# Mutations in a minibinder against a Luteitalea cupin domain-containing protein

The target is a cupin domain-containing protein from Luteitalea sp.

Target sequence: MTIIEPYRQFADARGRMLGVINQGQWEEINFVETAAGQVRGGHFHRETRELFLIISGDIRVRIARDGVESQHDFGPGSVFVIEPGEAHWFESLTPCTWINVLSKRIDQASPDIVPVSAAPAA

Starting minibinder sequence: NDDDVFIRVSKERLDDPKVKARLIASRGGKTSIFDVYESEDGKEIHVKYEDDVDDLVLIFVAIAVNLFLRGGNKKIILEK

All structures and outcomes below are model predictions, and none has been tested in an experiment.

## Ile7→Val

The Ile7→Val variant scores far below the starting design, which remains the working design. Ile7 lies in the binder's first strand and forms a backbone hydrogen bond with target Phe31. Valine could make the same bond, yet the variant has no reliable bound structure. The contacts do not explain so large an effect from one methyl group.

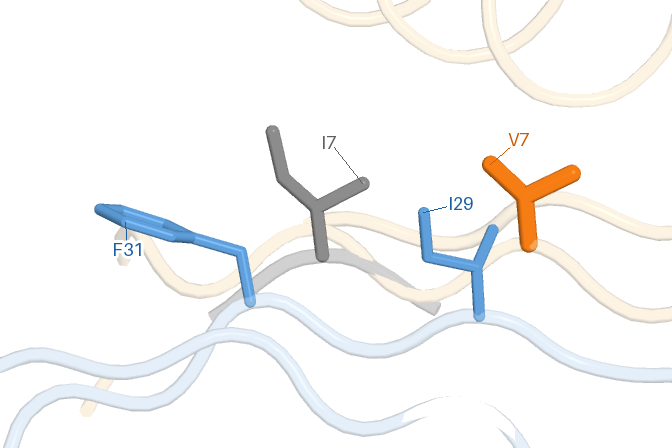
Ile7→Val near target Ile29 and Phe31, with the variant laid onto the earlier design's pose, the old side chain gray, the new one orange and target residues blue. Here and below, any dashes link polar atoms that lie close in one sampled model; the discussion ignores those that don't recur across predictions.

## Asp2→Phe/Phe60→Leu

Asp2→Phe/Phe60→Leu is predicted to bind much more weakly and is dropped. Asp2, in the binder's opening loop, has no stable target contact, while Phe60, in its first helix, rests against target Ile29, Phe31 and Ile99. The variant cannot be placed on the target with confidence, and the loss cannot be assigned to either mutation.

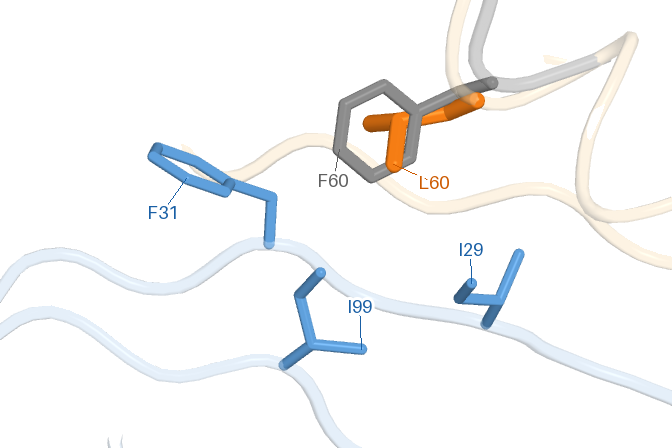
Phe60→Leu with target Ile29, Phe31 and Ile99.

## Arg70→Lys

Arg70→Lys scores level with the working design and is not kept. At this binder loop position, both residues hydrogen-bond to the backbone of target Gly24, so either long, basic side chain appears adequate.

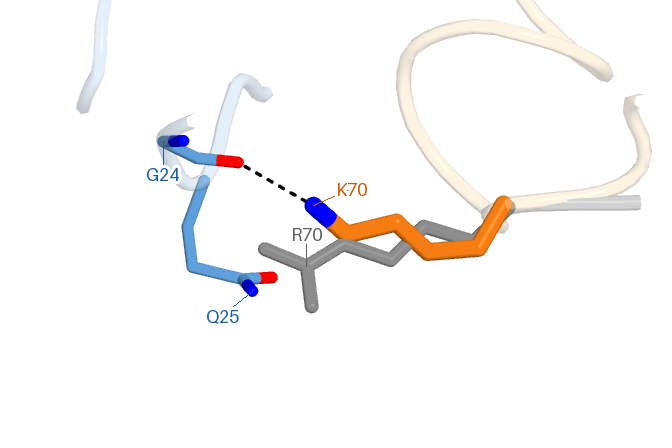
Arg70→Lys with target Gly24 and Gln25.

## Lys11→Leu/Phe60→Leu

With Lys11→Leu/Phe60→Leu, the binder is predicted to bind more tightly, and this variant becomes the working design. In the first strand, Leu11 keeps lysine's backbone pairing and packing with target Glu27, though a backbone hydrogen bond to target Arg105 drops out. In the helix, Leu60 touches only Phe31 of the three target residues that Phe60 reached. Binder Leu56 now also meets Phe31, while binder Phe6 loses contact with target Glu33.

Two leucines may fit around the Phe31 ring better than the earlier arrangement, and removing the lysine may ease repulsion near Arg105. Neither mutation is tested alone, so the gain belongs to the pair.

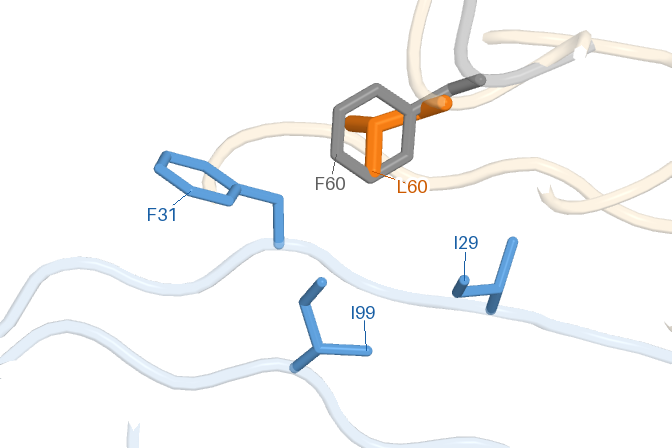
Phe60→Leu with target Ile29, Phe31 and Ile99.

## Leu14→Val/Ser39→Thr

Leu14→Val/Ser39→Thr leaves predicted binding essentially unchanged and is set aside. Both positions lie in binder loops and make no lasting contact with the target before or after mutation.

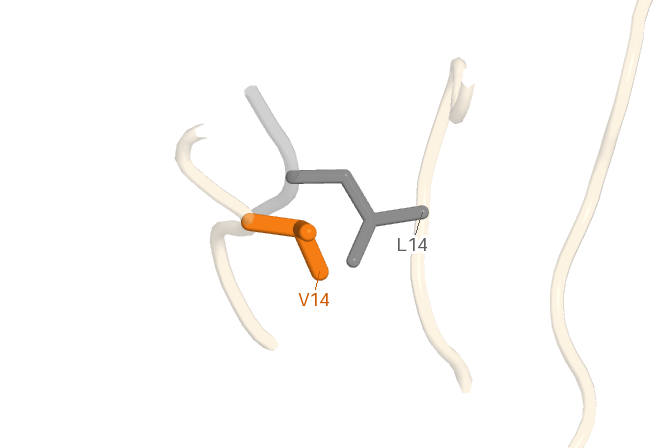
Leu14→Val, with no target residue close enough to be drawn.

## Asp3→Glu

The Asp3→Glu variant scores about the same as the working design, which stays in place. Asp3, in the binder's opening loop, has no consistent partner. The longer glutamate just grazes target Glu33 and Ala35, apparently too lightly to matter.

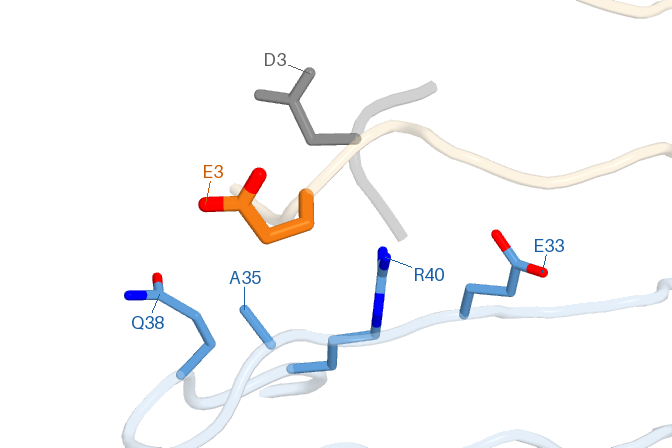
Asp3→Glu near target Glu33, Ala35, Gln38 and Arg40, with the old binder laid onto the new pose.

## Leu11→Trp

Leu11→Trp scores far below the working design and is discarded. Leu11 contacts only target Glu27. Tryptophan keeps the backbone pairing there, adds hydrogen bonds to the backbone of target Trp26 and to target Arg105, and spreads across target Trp26, Glu27, Glu28 and Ile29.

Meanwhile, binder Phe68 loses its packing against Glu27, Glu28 and Ile29. The bulky indole probably displaces that helix residue from the surface, so its added contacts come at the expense of existing ones.

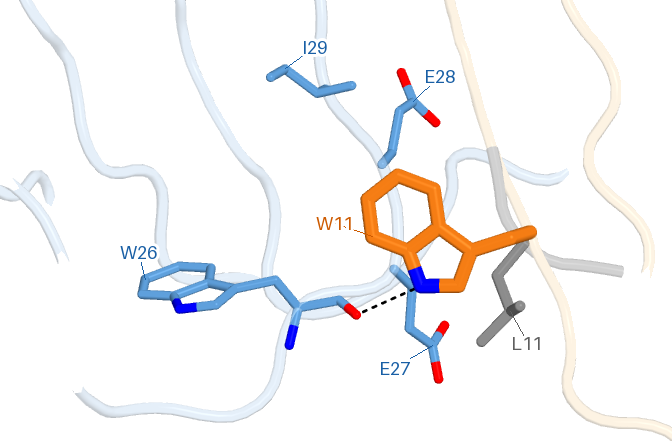
Leu11→Trp with target Trp26, Glu27, Glu28 and Ile29.

## Ser10→Val

Tighter binding is predicted for Ser10→Val, which is carried forward. Both side chains lie against target Glu28 and Arg105, so the partners do not change. Valine favors strand geometry and offers more nonpolar surface to the carbon portions of these charged residues. Either property could account for the gain.

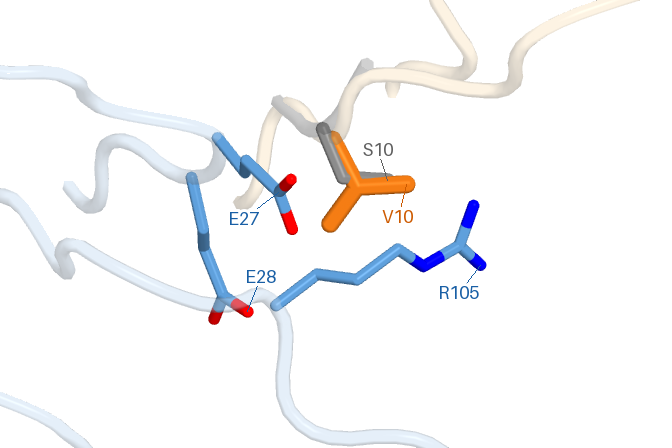
Ser10→Val with target Glu27, Glu28 and Arg105.

## Ile7→Val with Val10, Leu11 and Leu60

On the current working design, Ile7→Val makes no appreciable difference to the score and is not adopted. The binder's backbone hydrogen bond to target Phe31 persists. The contrast with the same mutation in the starting design suggests that the intervening changes make the modelled complex more tolerant.

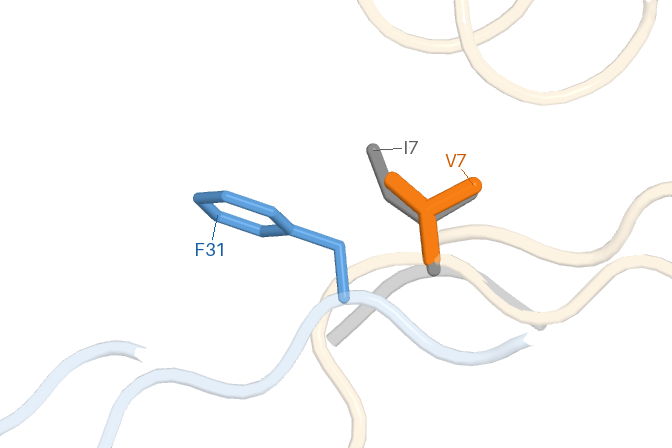
Ile7→Val with target Phe31.

## Ile7→Asn/Leu60→Tyr

The Ile7→Asn/Leu60→Tyr variant falls far below the working design in score and is dropped. Beforehand, binder Ile7 pairs with the backbone of target Phe31, and binder Leu60 lies against target Ile29 and Phe31. Afterward, no dependable binding mode emerges. Asparagine is a poor strand former, and tyrosine brings bulk and a hydroxyl to a hydrophobic patch, so either or both could be responsible.

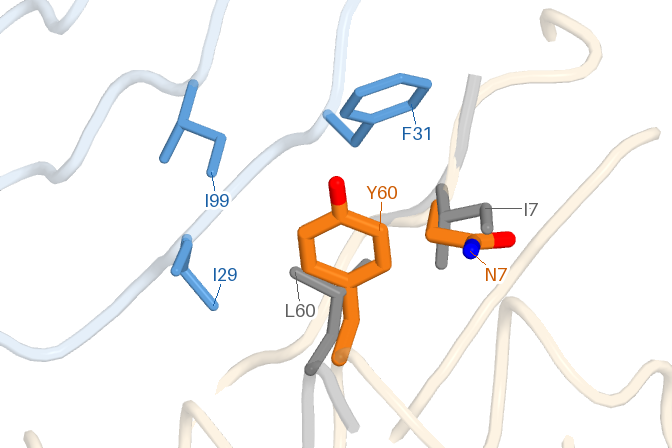
Ile7→Asn/Leu60→Tyr with target Ile29, Phe31 and Ile99.

## Phe68→Arg

Phe68→Arg is predicted to bind more weakly, and phenylalanine stays. From the binder's helix, the ring covers target Trp26, Glu27, Glu28 and Ile29, whereas arginine only brushes target Gln25 and Trp26. Binder Val5 gains contact with target Val32, and binder Arg70 regains its hydrogen bond to target Gly24, but these do not compensate. Despite the two glutamates, this surface seems to suit a flat ring better than a positive charge.

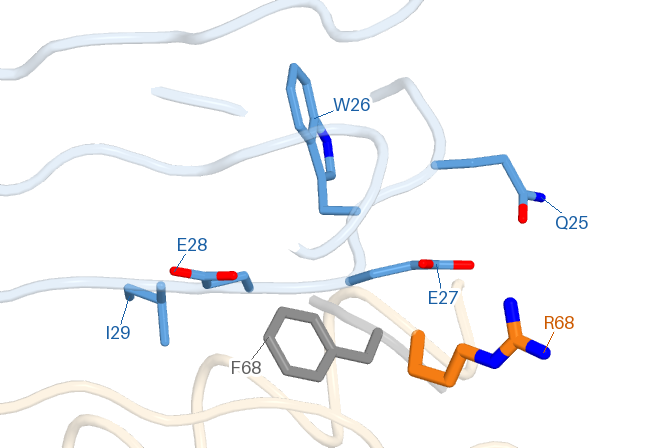
Phe68→Arg with target Gln25, Trp26, Glu27, Glu28 and Ile29.

## Arg8→Tyr

A large drop in predicted binding follows Arg8→Tyr, which is not retained. From the binder's first strand, Arg8 packs against target Glu28 and Asn30, forms a salt bridge with Glu28 and hydrogen-bonds to the backbone of target Ile106. Tyrosine keeps only the Asn30 contact. The lost polar interactions likely outweigh any relief from removing a positive charge near target Arg105.

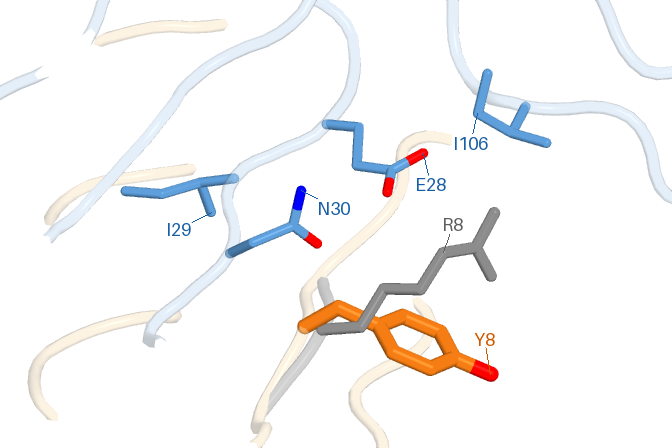
Arg8→Tyr with target Glu28, Ile29, Asn30 and Ile106.

## Val9→Ile

Val9→Ile scores on a par with the working design, which keeps valine. Both branched residues pair through the backbone with target Ile29 and rest against it. The extra methyl group brings no new partner.

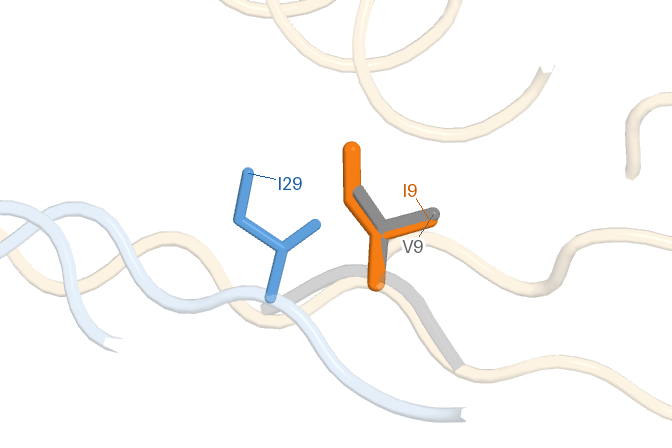
Val9→Ile with target Ile29.

## Phe6→Val

The Phe6→Val variant scores above the working design and replaces it. By this stage, binder Phe6 lies against target Asn30 and Val32, away from its original partners. Val6 restores the backbone hydrogen bond with target Phe31 and the packing against target Phe31 and Glu33.

Binder Asp4 also gains a backbone hydrogen bond with Glu33 and contact with target Thr34. The smaller, strand-favoring side chain appears to let this end of the binder settle along the target strand and extend the pairing.

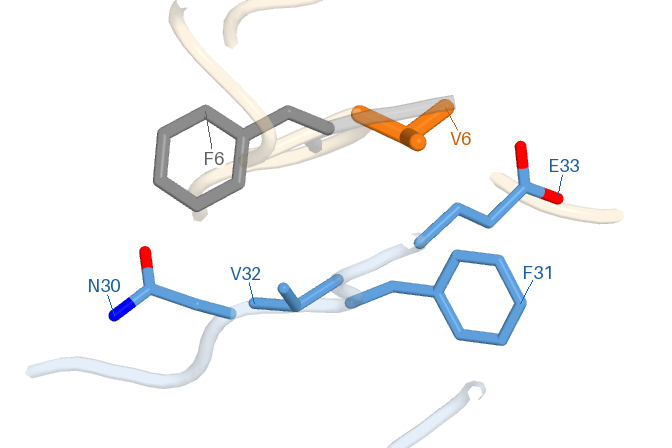
Phe6→Val with target Asn30, Phe31, Val32 and Glu33.

## Ile7→Val/Ser26→Thr

Ile7→Val/Ser26→Thr is predicted to bind more tightly and becomes the working design. Binder position 7 keeps its backbone hydrogen bond to target Phe31. Binder position 26, in the second strand, has no steady target contact as either residue. The contacts therefore do not explain the gain. Threonine may stabilize the binder's own sheet, but neither mutation is tested alone in this background.

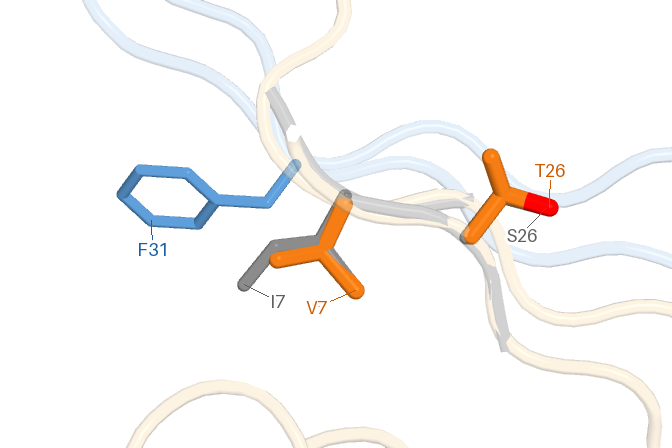
Ile7→Val/Ser26→Thr, with target Phe31 drawn.

## Phe68→Leu

Phe68→Leu scores far below the working design and is not kept. Leucine still reaches target Trp26 and Glu27 but loses the ring's contacts with target Glu28 and Ile29. Binder Leu67 picks up contacts with target Trp26 and Val101 without making up the deficit. Together with the arginine variant, this suggests that position 68 needs the breadth of an aromatic ring, and that hydrophobicity alone is insufficient.

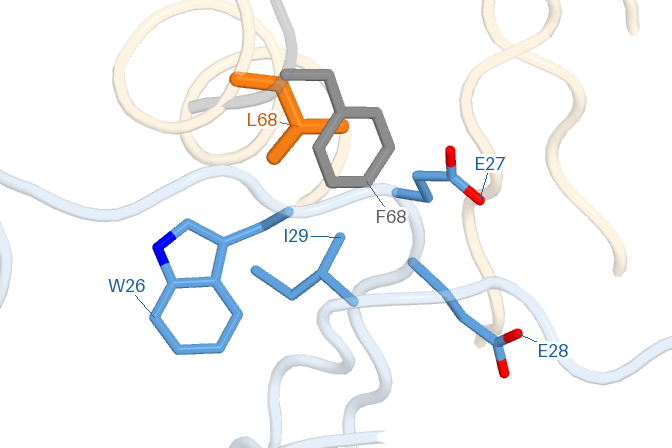
Phe68→Leu with target Trp26, Glu27, Glu28 and Ile29.

## The resulting design

The best design carries Phe6→Val/Ile7→Val/Ser10→Val/Lys11→Leu/Ser26→Thr/Phe60→Leu. It scores far above the starting design, and its interface is predicted with confidence.

Final sequence: NDDDVVVRVVLERLDDPKVKARLIATRGGKTSIFDVYESEDGKEIHVKYEDDVDDLVLILVAIAVNLFLRGGNKKIILEK

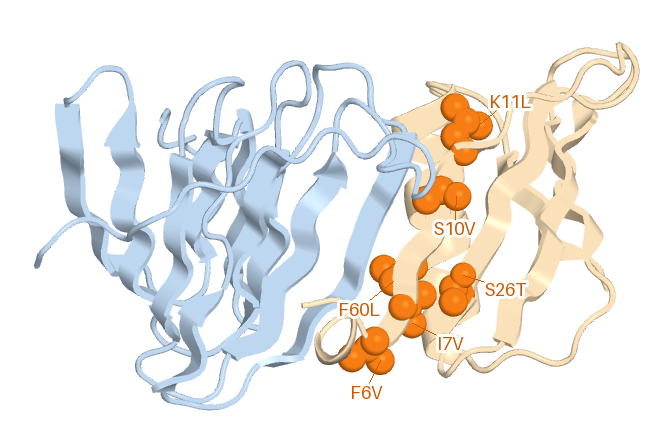
The whole final complex, with the target pale blue, the binder pale orange and the side chains that differ from the start as orange spheres.

## What the predictions favor

The predictions favor a binder that pairs its backbone with target residues Glu27 to Glu33, here through binder positions 4, 6, 7, 9 and 11. Compact, branched side chains suit this strand: valine at 6 and 10, valine or isoleucine at 9, and leucine at 11. Position 7 accepts valine or isoleucine, depending on the surrounding sequence.

Charged residues secure the strand. Binder Arg8 forms a salt bridge with target Glu28 and reaches the backbone of target Ile106. At either end, binder Asp4 pairs with target Arg40 and binder Arg13 with target Glu27, although neither is varied here.

The binder's helix supplies hydrophobic cover, with Leu56 and Leu60 on target Phe31, Ile63 on target Ile29, and Leu67 on target Ile21. The models prefer phenylalanine at 68, spanning target Trp26 to Ile29, and accept either arginine or lysine at 70 beside target Gly24.

The changes to avoid are those that remove the polar interactions of Arg8, trade the Phe68 ring for leucine or arginine, or crowd it with a bulky residue at 11. Asparagine at 7 combined with tyrosine at 60 is also disfavored, and conservative changes in loops away from the target bring little predicted benefit.